Designing a minibinder against a DUF488 domain-containing protein

The target is a DUF488 domain-containing protein from Chloroflexota.

Target sequence: MALDRKRRRIVTRPAEEIDFYTVGYQGRDIVSFVASLTQARVETLLDIRFTPVSMYKPAFSRKNLETALSAAGIDYLHMPDLGVPSEVRKQAAQSGRRSDIWAWYDEYVVSRFAEGNLDWFFNSANHPIAMMCVERDPRDCHRHLLADALSRHGLISRDI

Starting binder sequence: MDLIELIFEAIKQGNYEELRRLYYNGDPEEFLEIIESAIEDEDAPDPEFIARLKEVLKIIKEQ

The predicted pose of the binder on its target:
Amino acid sequence: MALDRKRRRIVTRPAEEIDFYTVGYQGRDIVSFVASLTQARVETLLDIRFTPVSMYKPAFSRKNLETALSAAGIDYLHMPDLGVPSEVRKQAAQSGRRSDIWAWYDEYVVSRFAEGNLDWFFNSANHPIAMMCVERDPRDCHRHLLADALSRHGLISRDI
Amino acid sequence: MDLIELIFEAIKQGNYEELRRLYYNGDPEEFLEIIESAIEDEDAPDPEFIARLKEVLKIIKEQ
């Protein structure tokens, strides 16, 4: 793994290795969603939603999603600290500026990746991970900011 | 039926008395998180459904 203790030794890494994935469930059913993770050989789905609930697609609410993933041999981990709290989303809705969410995320979440080692992130799960939120396009979701932050540590990602 | 499904059906039916019951007899924080998450979700079936979710929040604050 790019940022674990083994990486502190200088080692030439394979040029085309994907270190992690990002994914949104919008526009997908649970069967096709899980198939995509299996094809990418994802070991852990990291749910970065602050509130892991989907009223309109209940298969993607935490309990149901975890059950479907377990049936496919994929671990589930919810990290609400990597999500956007309801208060922040509400304030951005009142201002009409979605960029207020990105500014908040940069200040309070992305900053944690700039200031230390990432053991807290990498030791939490079996890899490779897929970081999941709602939106089909990663640029509509905070996952793109998190992926960008990780890329500054030399990690390579792909949205699936 | 779980809580999310009970809320969804009550919203579809416009059954605000059931929604108040689910709020007061259950976990208020979980109820509010479900409603607020659903309001923000772009997969909402129609604007009338969103309006009902917002009405639920208003009704819960009233006696």
């Amino acid at each position: 793994m790019a940022l674990d203790r083994k990486r502190r030794r200088i080692v030439t890494r394979p040029a085309e290795e994907i270190d992690f994935y990002t994914v949104g469930y919008q526009g997908r059913d649970i069967v096709s969603f899980v198939a995509s993770l299996t094809q990418a050989r994802v070991e852990t789905l990291l749910d970065i939603r602050f509130t892991p609930v989907s009223m309109y697609k209940p298969a993607f609410s935490r309990k149901n999603l975890e059950t479907a993933l377990s049936a496919a041999g994929i671990d589930y981990l919810h990290m609400p600290d990597l999500g956007v709290p309801s208060e922040v989303r509400k304030q951005a809705a009142q201002s009409g500026r979605r960029s207020d969410i990105w500014a908040w995320y940069d200040e309070y979440v992305v900053s944690r990746f700039a200031e230390g080692n990432l053991d807290w992130f990498f030791n939490s799960a079996n890899h490779p991970i897929a970081m999941m939120c709602v939106e089909r396009d990663p640029r509509d979701c905070h996952r793109h900011l998190l992926a960008d932050a990780l890329s500054r540590h030399g990690l390579i990602s792909r949205d699936i | 039926m779980d809580l999310i499904e009970l809320i969804f059906e009550a919203i579809k039916q416009g059954n605000y008395e059931e929604l108040r019951r689910l709020y007061y007899n259950g976990d208020p924080e979980e109820f509010l998180e479900i409603i607020e998450s659903a309001i923000e979700d772009e997969d909402a079936p129609d604007p009338e459904f969103i309006a009902r979710l917002k009405e639920v929040l208003k009704i819960i604050k009233e006696q």

Every structure and binding effect described here is computed rather than measured.

1. What do the binder replacements F8→Y in helix 1, E33→Q in helix 3 and A44→Y in the following loop achieve? Predicted binding is weaker than for the starting design, which stays the parent sequence, the one to build on. Neither can be placed reliably on the target, so contacts offer no explanation.

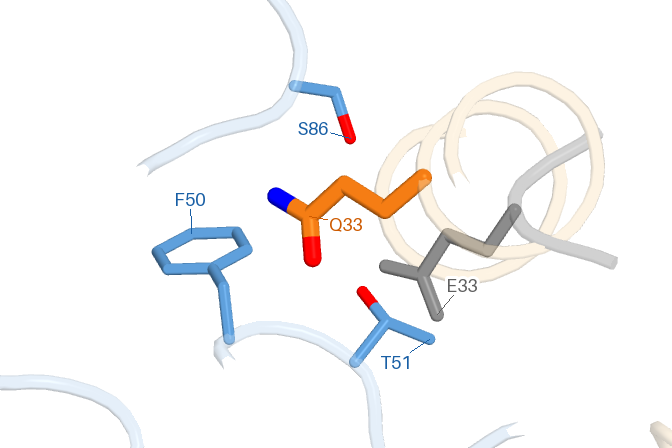
E33→Q near target F50, T51 and S86, with the old side chain gray, the new one orange and target residues blue. These views use one predicted model apiece and draw its polar contacts as dashes; the text follows the consensus of the predictions, so the two can differ.

2. What if F8→Y is paired with I4→Y, also in helix 1? The pair is predicted to be beneficial, and this candidate becomes the parent sequence. A defined binding mode appears, with binder Y4 against target V53, P58 and S61, and binder Y8 against target M55. The rings plausibly suit this largely nonpolar patch, though neither replacement is tested alone.

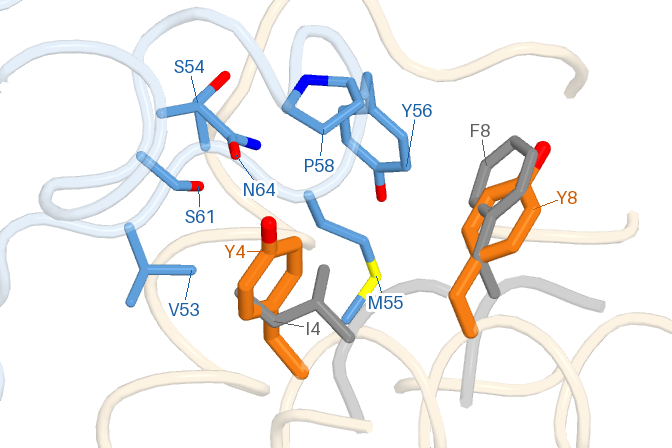
I4→Y and F8→Y with target residues including V53, M55, P58 and S61.

3. How does E42→P, in the loop after helix 3, fare? This candidate is expected to be a much stronger binder and is carried forward. The glutamate touches target Q26, while proline reaches both Q26 and V134. Elsewhere, binder Y4 gains a hydrogen bond to target S61, and binder S37 loses one to target R89. Proline may help by stiffening the loop and offering the valine a nonpolar surface.

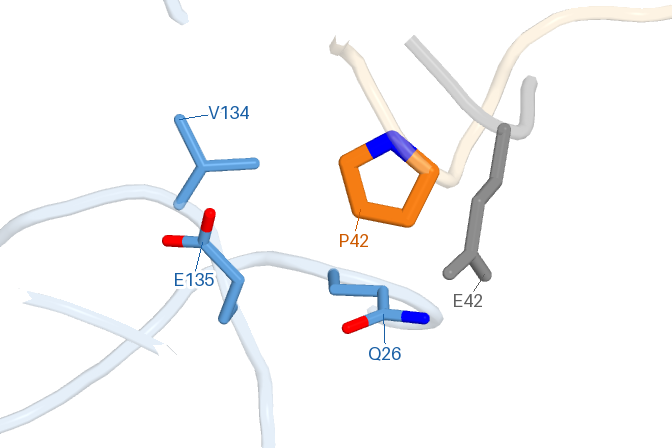
E42→P beside target Q26, V134 and E135.

4. What follows from I7→L in helix 1 with D41→Y and P45→F in the loop? Predicted binding is far weaker, and the parent sequence stands. Binder I7 originally rests on target M55, and binder D41 and P45 on target Y56, but the candidate has no dependable placement. Two bulky rings may crowd Y56, although any of the replacements could be responsible.

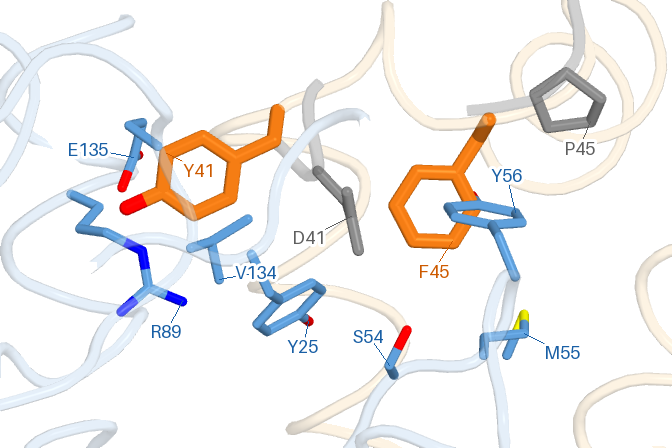
D41→Y and P45→F overlaid on the parent sequence's pose, near target residues including M55 and Y56.

5. Do D43→E in the loop and F49→Y in helix 4 make a difference? The calculation disfavors them, so they are dropped. Binder residue 43 keeps its contacts with target Q26, G27 and K57 and adds Y56, while either ring at binder position 49 meets target M55 and Y56. The contacts show no obvious defect, but partly burying the new hydroxyl could be costly.

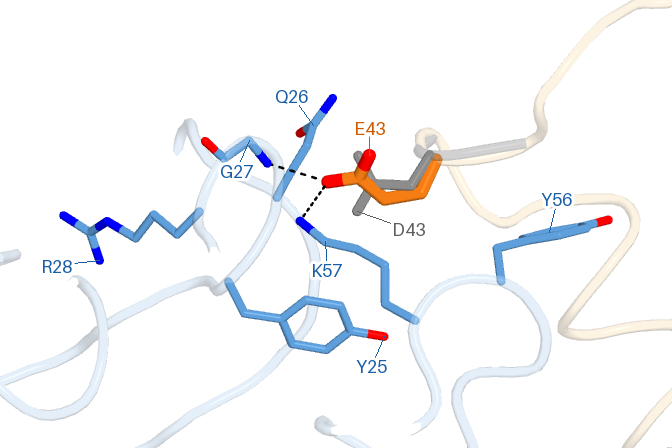
D43→E with target residues including Q26, G27, Y56 and K57.

6. What happens when E36→R and E40→K reverse two charges on helix 3? The change is predicted to be strongly deleterious and is not kept. In the parent sequence, binder E36 and E40 form salt bridges with target K90 and R89, respectively. The candidate finds no reliable binding mode, probably because positive charges now face positive charges.

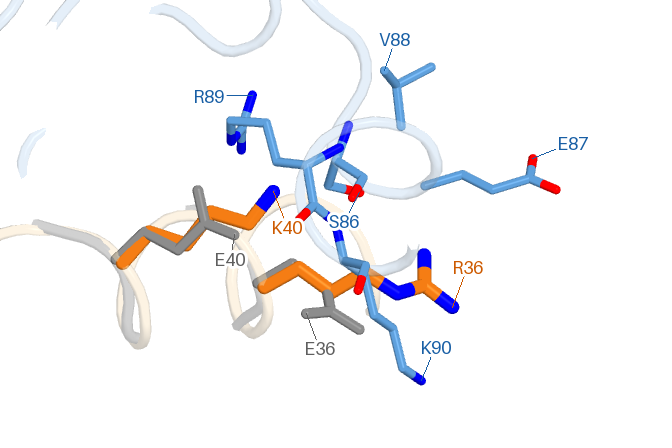
E36→R and E40→K overlaid on the parent sequence's pose, beside target S86 through K90.

7. How do the loop replacements D43→E and P45→Q combine with L53→Y in helix 4? A much weaker binder is expected, and the candidate is set aside. Binder Y53 reaches target M55, but binder Q45 lacks the proline's contact with target Y56. Binder A38 also loses its packing and backbone hydrogen bond to Y56, and binder Y4 its bond to target S61. A loosened fit around Y56 is a likely cause.

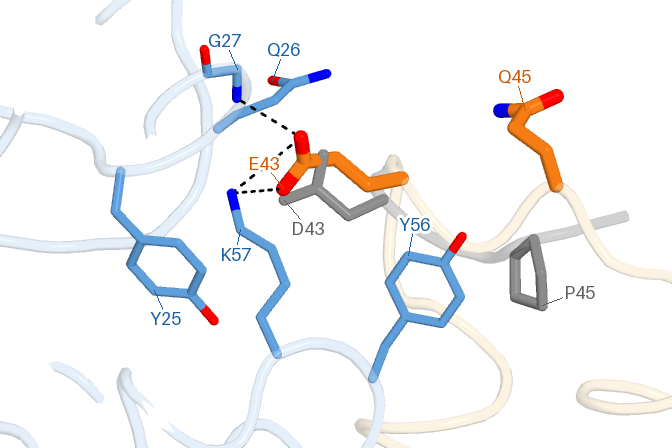
D43→E and P45→Q near target Y25, Q26, G27, Y56 and K57.

8. What does D43→E do alone? It is predicted to be neutral, leaving the parent sequence unchanged. Either acid touches target Q26, hydrogen-bonds to the G27 backbone and forms a salt bridge with K57. Glutamate adds contact with target Y56, while binder E33 loses a hydrogen bond to the target S86 backbone. This points to the accompanying replacements as the liabilities in candidates 5 and 7.

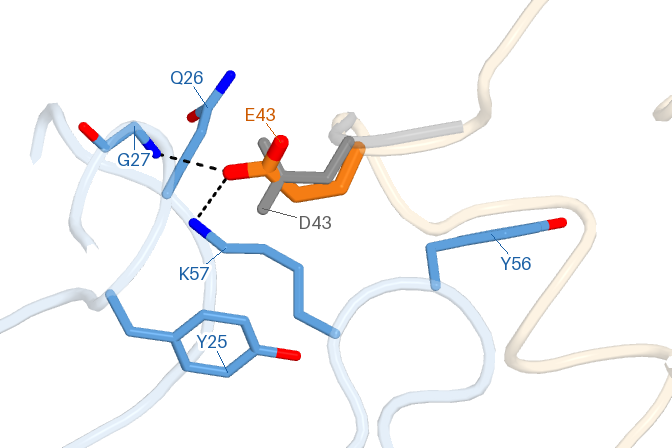
D43→E beside target Y25, Q26, G27, Y56 and K57.

9. How does helix 4 respond to I50→Y, L53→F and K61→A? The calculation strongly disfavors this candidate, and it is discarded. Binder Y50 only grazes target Y56, as isoleucine does, binder F53 gains packing on target M55 and Y56, and alanine removes a positive charge near target K90. However, the binder loses contact from A38 to target Y56 and from F49 to target M55, along with the hydrogen bond from Y4. The added rings may displace their neighbors.

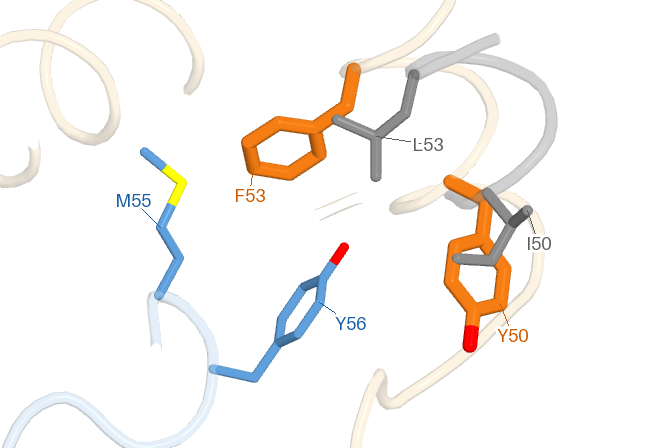
L53→F and I50→Y near target M55 and Y56.

10. What comes of E40→T in helix 3 together with D43→E? Predicted binding is about the same, and the parent sequence is retained. Threonine gives up the salt bridge to target R89 and only brushes that residue, while binder E43 preserves the loop's polar contacts. The bridge to R89 therefore seems dispensable.

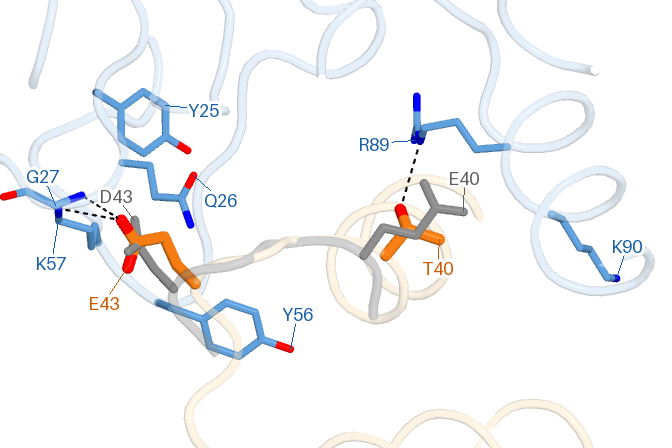
D43→E and E40→T with target residues including Q26, K57 and R89.

11. And if D43→E is joined by E33→D in helix 3? Predicted binding is stronger, and both replacements enter the parent sequence. The shorter binder D33 keeps a hydrogen bond to target S86 but gives up packing on F50 and S86 and bonds to T51 and the S86 backbone. Binder S37 now meets target T51, and binder E36 loses its salt bridge to target K90. Since D43→E alone is neutral, E33→D appears decisive in this pairing, though the contacts do not readily explain why.

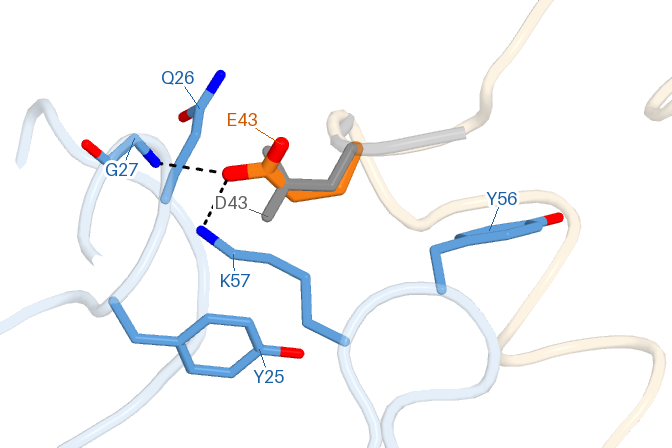
D43→E among target Y25, Q26, G27, Y56 and K57.

12. What is the effect of E36→I and E40→T in helix 3 with K61→E in helix 4? The calculation favors the set, and all three are kept. Binder I36 adds target R89 to its contacts with S86 and K90, and binder T40 stays against R89. Binder E61 turns a like-charge encounter with target K90 into a salt bridge, and binder L57 also settles against K90. Better charge pairing and packing along these long side chains may both contribute.

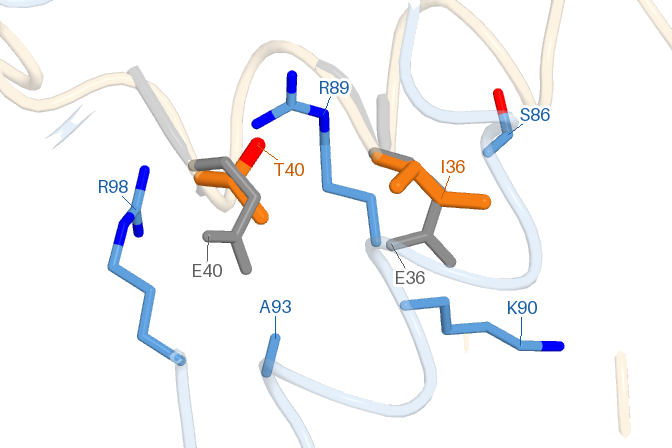
E36→I and E40→T near target residues including S86, R89 and K90.

13. Does L19→A in helix 2 matter? It is predicted to be neutral and is not adopted. Neither side chain has lasting contact with the target, and the loss of packing between binder L57 and target K90 has no evident cost.

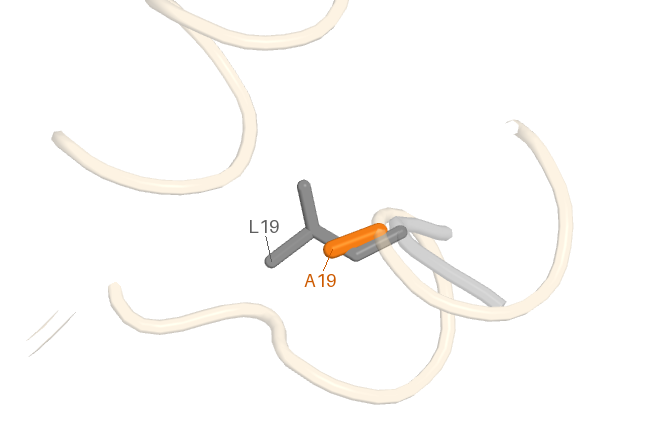
L19→A, with no target residue close enough to draw.

14. What about I11→A in helix 1? Predicted binding is essentially unchanged, so isoleucine stays. Neither residue engages the target steadily. Binder L57 again leaves target K90, suggesting that this contact is minor.

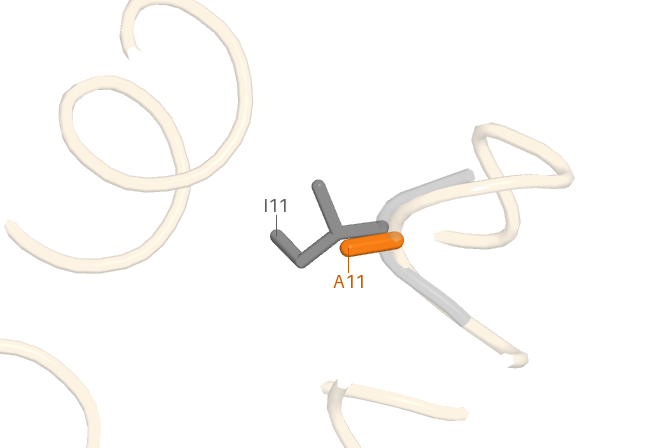
I11→A, with no target residue within drawing range.

15. Does removing a charge with E62→A in helix 4 change anything? The calculation has no clear preference, and the parent sequence stands. Unlike its neighbor E61, binder residue 62 has no consistent target partner in either form.

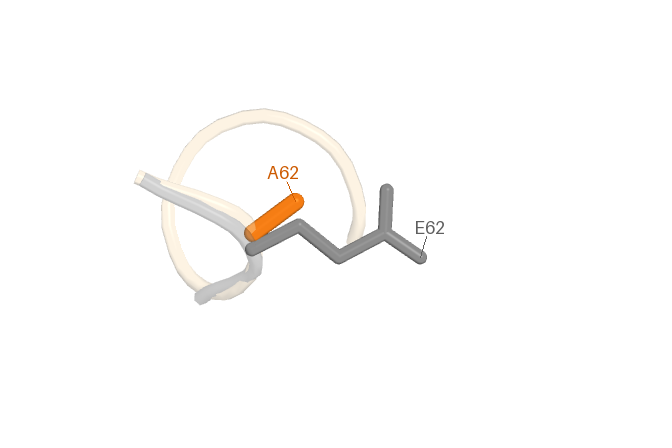
E62→A, with no target residue near enough to show.

16. How do D41→P and P42→F in the loop perform? They are predicted to be deleterious and are left behind. Binder F42 keeps the contacts with target Q26 and V134 and adds E135, but binder residue 41 loses target Y56, and binder T40 loses target R89. Moving the proline and adding a large ring may reshape the loop unfavorably.

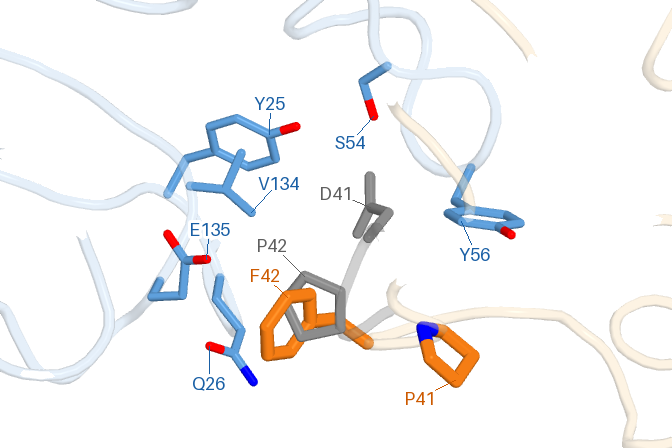
P42→F and D41→P with target residues including Q26, Y56, V134 and E135.

17. What results from V56→A and I60→V in helix 4? The candidate is expected to bind about as well as the parent sequence and does not replace it. Neither binder position holds a target contact before or after, which may explain the tolerance.

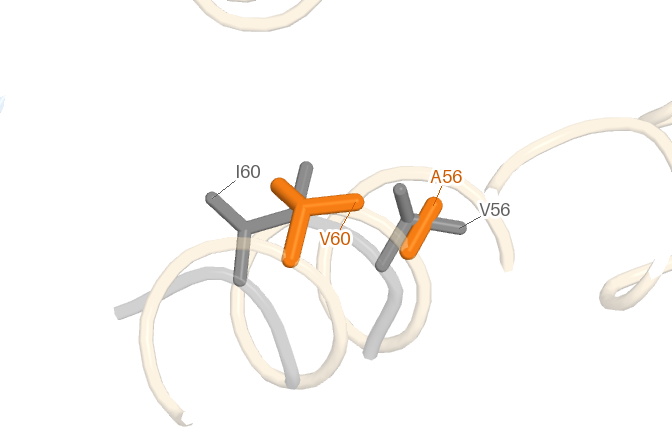
V56→A and I60→V, with no target residue close enough to appear.

The best design overall is candidate 12, carrying I4→Y, F8→Y, E33→D, E36→I, E40→T, E42→P, D43→E and K61→E. Its predicted binding is far stronger than that of the starting design, and its interface is modelled with confidence.

Final binder sequence: MDLYELIYEAIKQGNYEELRRLYYNGDPEEFLDIIISAITDPEAPDPEFIARLKEVLKIIEEQ

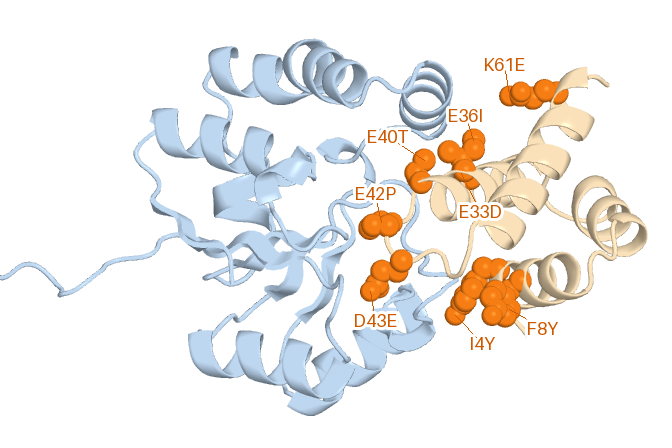
The final complex, with the target pale blue, the binder pale orange and side chains that differ from the start as orange spheres.

The predictions favor a close, largely nonpolar fit around target M55 and Y56, supplied by binder I7, Y8, A38, A44, P45 and F49, with D41 alongside. They also favor a tyrosine at binder position 4, covering target V53 and P58 and hydrogen-bonding to S61. In the binder loop, they prefer proline at 42 against target Q26 and V134, while either acid at 43 pairs with target K57 and the G27 backbone.

Facing target S86, R89 and K90, the favored binder combination is a short acid at 33, a branched nonpolar residue at 36, threonine at 40 and an acid at 61. The calculation disfavors combinations that put positive charges at binder positions 36 and 40, add aromatic bulk around target M55 and Y56, or remove the binder's prolines at 42 or 45.